# Side-chain choices in a minibinder against L-threonylcarbamoyladenylate synthase

The target was L-threonylcarbamoyladenylate synthase from Mycoplasmatota.

Target sequence: MEIYEIFHIEKIAFLLKKNYACILETDTQLGLISHDANLLYELKKRPQIKKIVTFVSDKNAVKTDHQLFLELTKKFWPGALTLILDGISYRMPDHKQLLKILHKTGPIFSTSANLHGEKPFNKVIDYQTVSHFQNYRNRLFLVNGCAKTRLPSTVFNVNNGIISRKGLLYHELIAFLNLMKIKYVYQEK

Starting minibinder sequence: MNENKISLKDLKKIVKFIRKQKRILKYPLSANFYFSLFVERYGDKYTPKQIKVAKKYFIKFFKKN

The predicted pose of the binder on its target:
């Protein structure tokens, strides 16, 4: 698989606009991103066990009058909080180079880089050893980097108050929800 | 049964959803991207074969418009 550096912003954005997928560092764990959701499902192998998240490049990228959504993006974005609004998952990653890429590509689909049932690697380069990804070398490239955290983002649904994943910002989220007197429940999906 | 068919009502739902998402996200993204958002939101309501047929009809309409 071709390997680029994160500062190759124009090349990365160009390939993503051509519906390539890439594995790269984010502000959390390593991400697998593309405008082509079917390619992401093929790369992850077989039935999707993880929801796809739409990465956005600014706090105002999602136009809505939903007050809780707006308060949460004001408080926590950019950051490791994934918000579900009307069945779509959104996040603004806290990663300057990734945000520069997103400014050029627009919103893009994101999921974790690991295959189903396998532990994630810390270094992007180690995904060269995954034979399944090598079968996609004409549609998948690597951006050298490392995972920034062990934990993923927290996932919260603003419509029904369900926290479906406890990750980074979990305690900060529940402190904010308690202060605002907003009901929530943890329910792993 | 009707695993290979998609209704006109469903096609109108796809168009309505995509027009809404174009206003929400404000970026000039491809038809394939917006169809993938539709599948993320509503895909559990359809069989995989229905999704494939719906995509074919949607892409055809996109080319004509």
């Amino acid at each position: 698989m071709e390997i680029y550096e994160i500062f190759h912003i124009e090349k990365i954005a160009f390939l993503l606009k051509k519906n390539y997928a890439c594995i790269l560092e984010t502000d959390t764990q390593l991400g697998l991103i593309s405008h082509d959701a079917n390619l992401l499902y093929e790369l992850k192998k077989r039935p999707q066990i993880k929801k796809i998240v739409t990465f956005v490049s600014d706090k105002n990228a999602v136009k809505t009058d939903h007050q809780l959504f707006l308060e949460l993006t004001k408080k926590f974005w950019p950051g490791a909080l994934t918000l579900i609004l009307d069945g779509i998952s959104y996040r603004m990653p806290d990663h300057k180079q990734l945000l520069k890429i997103l400014h050029k590509t627009g919103p893009i689909f994101s999921t974790s880089a690991n295959l189903h049932g396998e532990k994630p690697f810390n270094k992007v380069i180690d995904y060269q050893t995954v034979s399944h990804f090598q079968n996609y070398r004409n549609r998948l490239f690597l951006v050298n980097g490392c995972a920034k955290t062990r934990l993923p983002s927290t996932v919260f649904n603003v419509n029904n108050g369900i926290i479906s994943r406890k990750g980074l910002l979990y305690h900060e989220l529940i402190a904010f929800l308690n202060l605002m007197k907003i009901k929530y429940v943890y329910q792993e999906k | 049964m009707n695993e290979n068919k998609i209704s006109l009502k469903d096609l109108k739902k796809i168009v309505k959803f995509i027009r809404k998402q174009k206003r929400i996200l404000k970026y000039p993204l491809s038809a394939n991207f917006y169809f993938s958002l539709f599948v993320e939101r509503y895909g559990d309501k359809y069989t995989p074969k229905q999704i494939k047929v719906a995509k074919k009809y949607f892409i055809k309409f996109f080319k004509k418009n």

All structures and binding outcomes described here were predicted from modeled complexes, and none was measured.

## The binder's loop and its flanking helices

Round 1 introduced p.Ile24Val + p.Leu29Asn, and predicted affinity fell. In binder helix 1, Val24 kept isoleucine's packing against target Val62 and its backbone hydrogen bond with target Lys63. In the loop, Asn29 traded leucine's packing on target His35 and Pro107 for a hydrogen bond to His35. The lost nonpolar contact may have outweighed the polar gains, which included a salt bridge from binder Lys26 to target Asp58 and a backbone bond to target Ala61. The starting design remained the parent sequence, the best so far and the basis for further mutations.

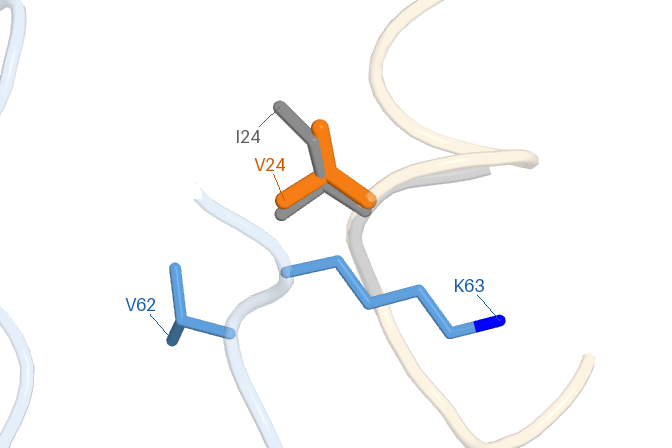
Close-up of p.Ile24Val, with the old side chain gray, the new one orange, and target Val62 and Lys63 blue. Dashes in these pictures mark polar contacts in a single prediction; a bond that most other predictions lack is treated as absent in the text.

In round 2, p.Leu25Tyr + p.Glu40Leu ranked far worse than the parent sequence. Leu25, in helix 1, had touched target Pro107, while Glu40, in helix 2, had hydrogen-bonded to target Tyr41 and lain against target Ile52 and Ile88. The variant could not be placed reliably, so its contacts were unknown. Either tyrosine's bulk or the loss of a polar group at position 40 could have contributed.

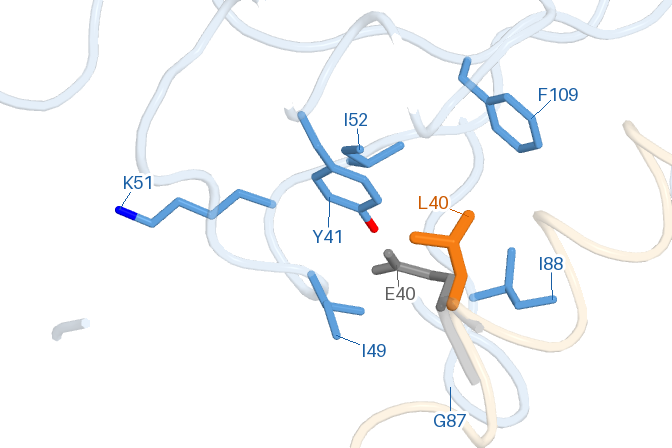
The p.Glu40Leu site with target Tyr41, Ile52 and Ile88.

With p.Phe33Tyr + p.Arg41Glu in round 3, predicted affinity fell sharply. In helix 2, Phe33 had nestled among target His35, Pro107, Ile108 and Phe109, and Arg41 had touched target Gly87 and hydrogen-bonded to the backbone of target Asp86. No dependable binding mode emerged. A hydroxyl may have been costly in that largely nonpolar patch, and glutamate would have replaced a hydrogen-bond donor with a negative charge near an aspartate.

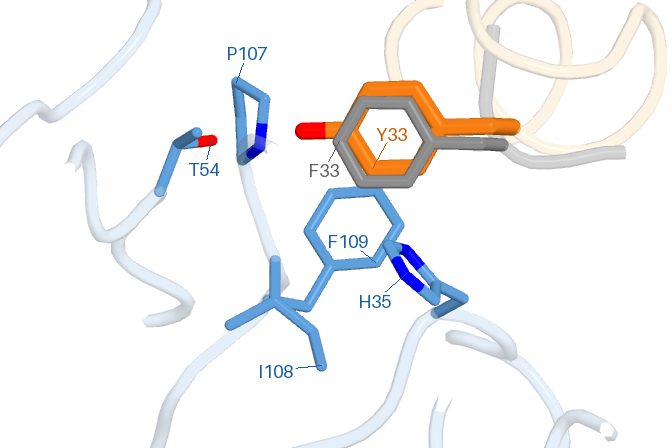
The p.Phe33Tyr site among target His35, Pro107, Ile108 and Phe109.

Round 4 tested p.Tyr27Lys + p.Ser36Asn, which underperformed by a wide margin in silico. The loop's Tyr27 had rested on target Gly106 and Pro107, and Ser36 of helix 2 on target Phe109. The new complex was too uncertain to interpret, but asparagine may have been too large or polar beside that ring.

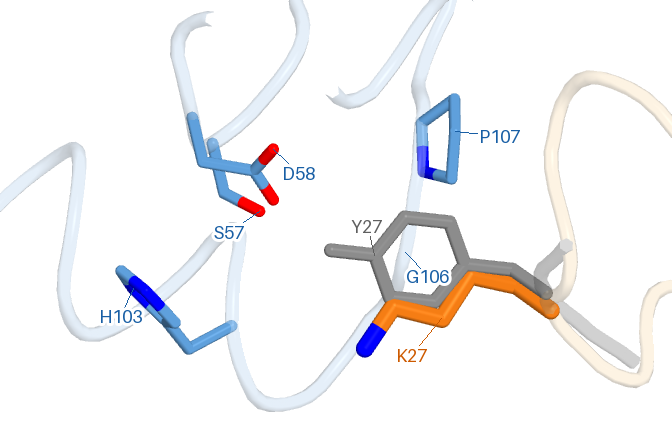
View of p.Tyr27Lys with target His103, Gly106 and Pro107.

The predicted effect of p.Phe33Asn + p.Arg41Val in round 5 was strongly negative. With no trustworthy model, the explanation rested on chemistry: asparagine offered little to replace Phe33's broad nonpolar face, and valine's side chain could not donate a hydrogen bond to the backbone of target Asp86.

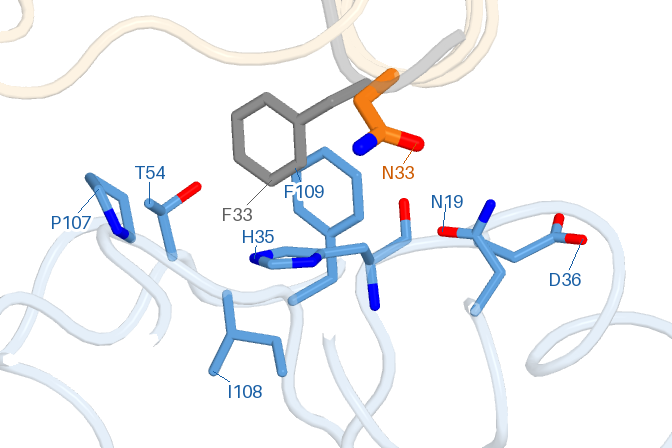
View of p.Phe33Asn with target His35, Pro107, Ile108 and Phe109.

Round 6 combined p.Leu29Pro + p.Glu40Leu and was predicted to bind worse. Its position on the target was unresolved. Proline may have reshaped the loop where Leu29 had met target His35 and Pro107, while leucine again removed the group that had bonded to target Tyr41.

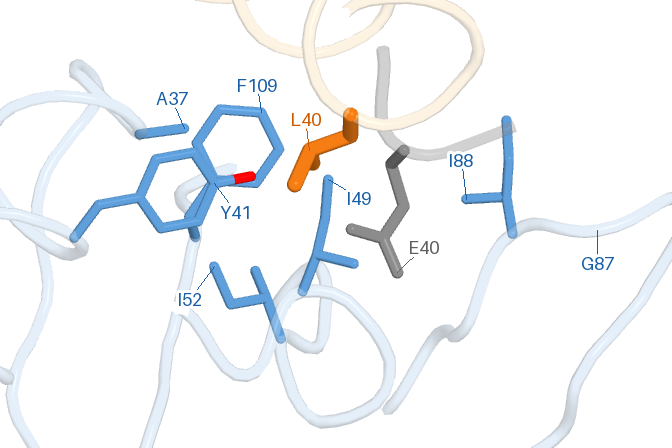
The p.Glu40Leu mutation near target Tyr41, Ile52, Ile88 and Phe109.

In round 7, p.Leu29Met + p.Phe33Gln ranked far worse. Both original side chains had leaned on target His35 and Pro107, and no credible arrangement was found for their replacements. Methionine preserved nonpolar character, making the loss of the aromatic ring the likelier cause, though the pairing left this unproven.

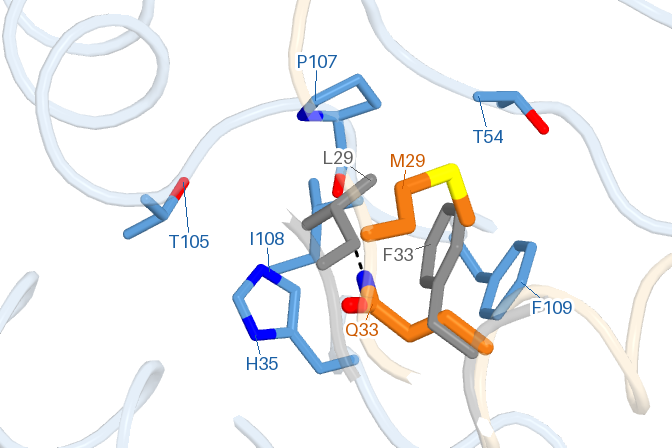
Close-up of p.Leu29Met + p.Phe33Gln with target His35, Pro107 and Phe109.

Predicted affinity dropped steeply with p.Ile24Leu + p.Arg41His in round 8. The model gave no reliable contacts. Leucine's different branching might have fitted target Val62 less well, and histidine, shorter than arginine and mostly neutral, might not have reached the backbone of target Asp86.

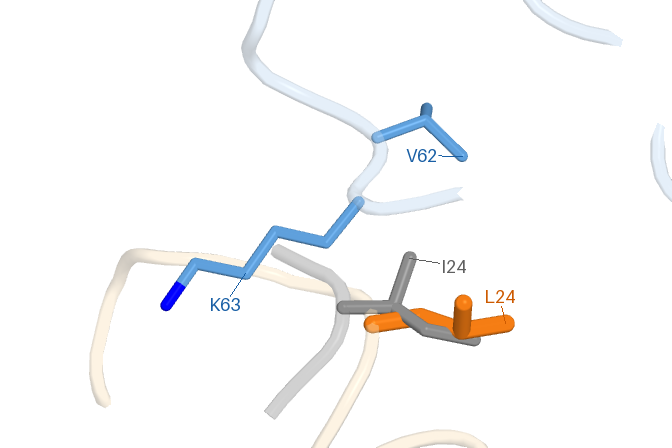
The p.Ile24Leu site beside target Val62 and Lys63.

## Around target Pro107

Round 9 brought p.Leu25Met + p.Leu29Ile, which underperformed in silico. Met25 retained the contact with target Pro107 and also reached target Tyr90, while Ile29 kept both of leucine's partners, target His35 and Pro107. These contacts did not explain the decline, a reminder that touching more of the target need not improve a prediction.

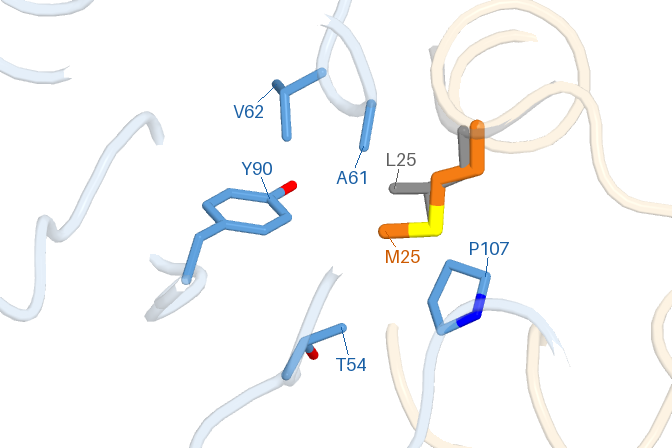
The p.Leu25Met mutation with target Tyr90 and Pro107.

After p.Arg23Gln + p.Tyr27Lys in round 10, predicted affinity was about unchanged. Position 23, in helix 1, only grazed target Lys63 with either side chain. Lys27 gave up tyrosine's packing on target Gly106 and Pro107 but hydrogen-bonded to the backbone of target His103, possibly an even exchange. This tolerance pointed toward p.Ser36Asn as the larger problem in round 4. Neither mutation was kept.

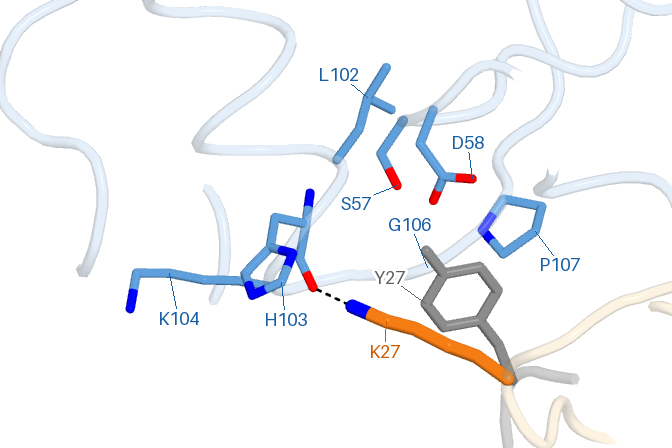
The p.Tyr27Lys site near target His103, Gly106 and Pro107.

Round 11, p.Tyr27Glu + p.Phe33Glu, was predicted to bind far worse. Two aromatic rings that had contacted target Pro107 became carboxylates, and the binder no longer adopted a convincing orientation. Stripping water from a charge to fit it into Phe33's nonpolar site would probably have been expensive. The starting design was still the parent sequence.

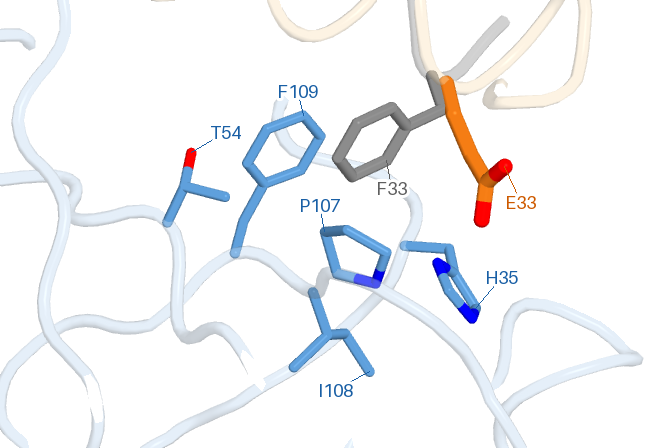
Close-up of p.Phe33Glu with target His35, Pro107, Ile108 and Phe109.

## Helix 2, the target strands and neighboring loops

In round 12, p.Ser36Ala + p.Arg41Lys outperformed the parent sequence in silico. Ala36 sat against target Phe109 as serine had, and a methyl group plausibly suited the ring better than a hydroxyl. Lys41 preserved the positive charge and the hydrogen bond to the backbone of target Asp86, packing against that residue instead of Gly87. Binder Glu40 also gained a hydrogen bond to the backbone of target Ser89. Both mutations were carried forward, their separate contributions unresolved.

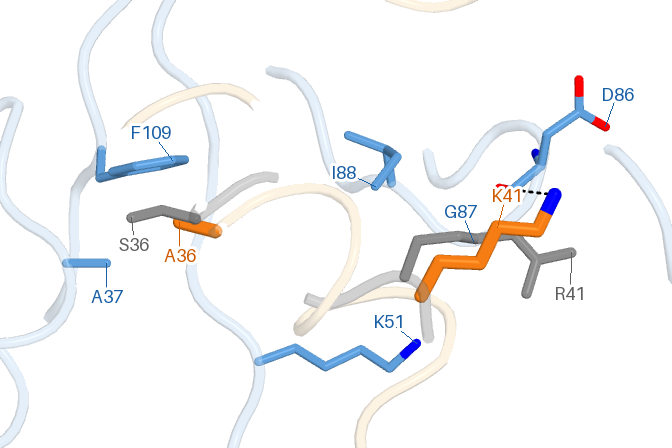
View of p.Ser36Ala + p.Arg41Lys with target Asp86, Gly87 and Phe109.

Round 13 added p.Ile24Val + p.Glu40Gln, and predicted affinity rose. Val24 maintained the contacts with target Val62 and Lys63. Gln40 lay against target Ile52, whereas Glu40 had touched target Ile88 and bonded to the Ser89 backbone. The contacts offered no clear reason for the gain, although a neutral amide may have been easier than a charge to accommodate near isoleucines. Valine's presence here also cast suspicion on p.Leu29Asn in round 1. This variant became the parent sequence.

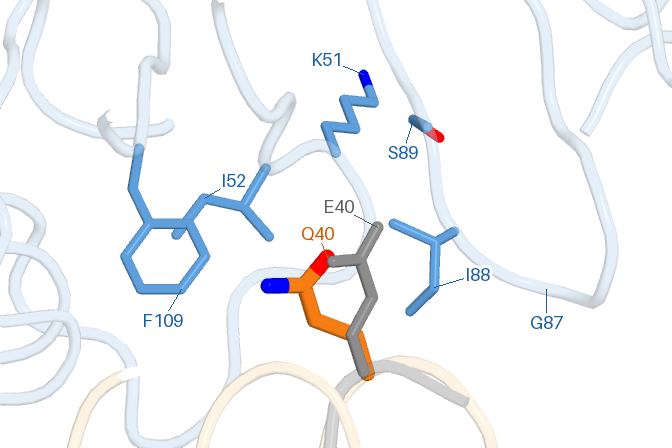
The p.Glu40Gln site with target Ile52, Ile88 and Ser89.

For p.Tyr27Lys + p.Leu37Lys in round 14, the predicted effect was strongly negative. In the parent sequence, Tyr27 had covered target Thr105, Gly106 and Pro107 and bonded to the Gly106 backbone, while Leu37 of helix 2 had spanned target Ile88 and Phe109. The variant's placement was uncertain. Since Lys27 had been tolerated in round 10, albeit in an earlier background, a charge against those two hydrophobic strand residues was the more plausible cause.

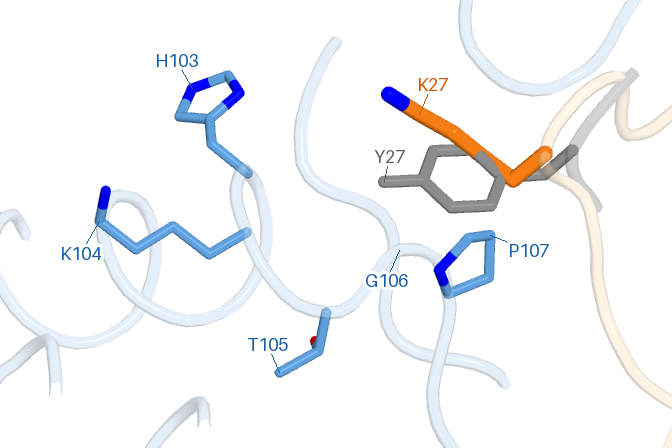
The p.Tyr27Lys mutation beside target Thr105, Gly106 and Pro107.

Round 15 tried p.Leu29Arg + p.Leu37Val, which ranked far worse. No well-defined complex resulted. Arginine put a long, charged chain where leucine had met target Pro107, and valine may have been too short to span target Ile88 and Phe109. The parent sequence stayed as it was.

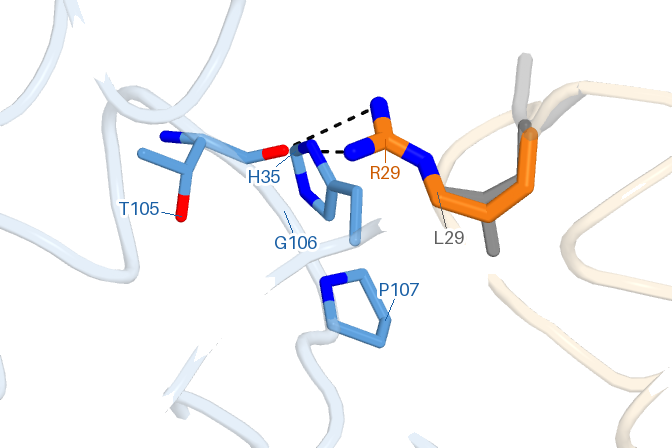
View of p.Leu29Arg with target His35 and Pro107.

## The binder's periphery and helix faces

The p.Glu3Asp + p.Ala54Met variant of round 16 was predicted to bind better. Neither binder position, 3 in the N-terminal loop or 54 in helix 3, contacted the target consistently before or after, and binder Gln40 lost its packing on target Ile52. The contacts therefore left the gain unexplained, though an indirect effect on the binder's fold was conceivable. Both mutations entered the parent sequence.

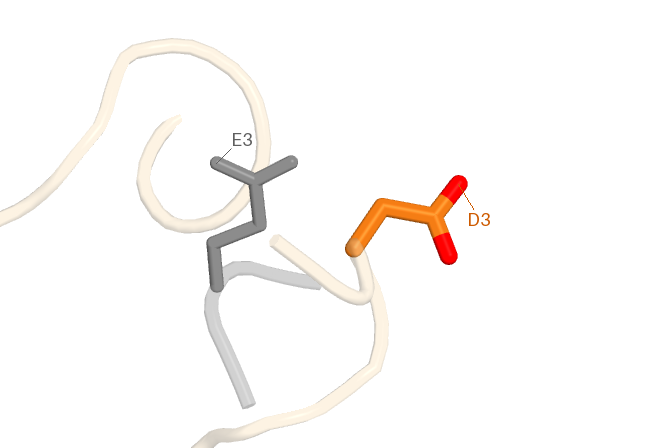
Close-up of p.Glu3Asp, with the old binder superimposed on the new pose and no target residue near enough to draw.

In round 17, p.Gln21Arg + p.Ala36Ser caused a large fall in predicted affinity. Gln21, in helix 1, had hydrogen-bonded to target Tyr90, whereas Arg21 lost that bond and lay against target Ile88. Ser36 still touched target Phe109 but restored the hydroxyl removed in round 12. The missing bond, the added polarity or both could have been responsible, and the pair was discarded.

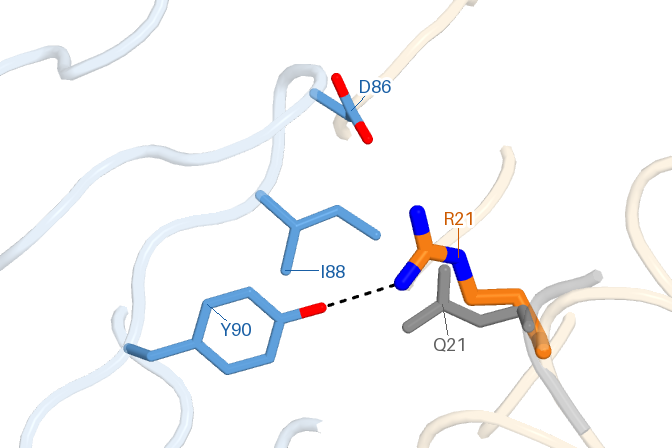
The p.Gln21Arg site with target Asp86, Ile88 and Tyr90.

## The interface as a whole

The best design came from round 16 and was predicted to bind far better than the start. It carried p.Glu3Asp + p.Ile24Val + p.Ser36Ala + p.Glu40Gln + p.Arg41Lys + p.Ala54Met.

Final sequence: MNDNKISLKDLKKIVKFIRKQKRVLKYPLSANFYFALFVQKYGDKYTPKQIKVMKKYFIKFFKKN

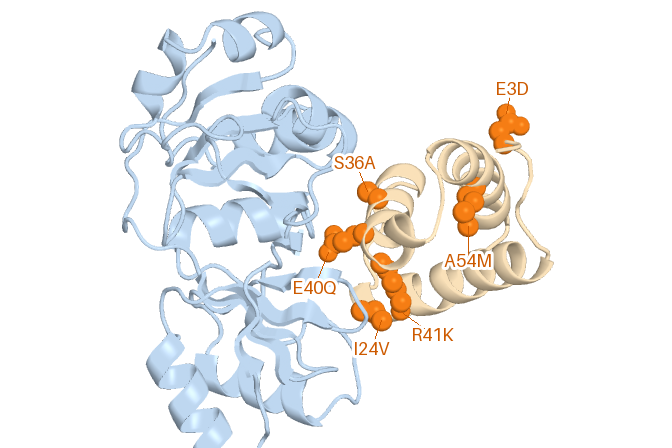
The whole final complex, with the target pale blue, the binder pale orange and side chains that differ from the start as orange spheres.

The predictions favored a nonpolar center: binder Phe33 against target His35, Pro107, Ile108 and Phe109, Leu37 across target Ile88 and Phe109, and a small Ala36 beside Phe109. Binder Phe17 extended this surface to target Ile88, Leu29 to target Pro107, and Val24 to target Val62, alongside a backbone bond to Lys63. Binder Tyr27 covered the target's Thr105 to Pro107 stretch, though lysine was tolerated there once.

Around that center, the predictions favored polar side chains with partners. In the final model, binder Lys20 formed a salt bridge with target Asp86, and binder Gln21 bonded to target Tyr90. The binder's neutral Gln40 and positive Lys41 bonded to the target backbone at Ser89 and Asp86, respectively.

Because mutations came in pairs, the warnings for single positions remained inferences. The predictions argued against replacing Phe33, even with tyrosine, and against disturbing Gln21 or the leucines at 25, 29 and 37. They also disfavored a polar residue at 36, leucine at 40, and side chains at 41 that lacked the length and positive charge of lysine or arginine.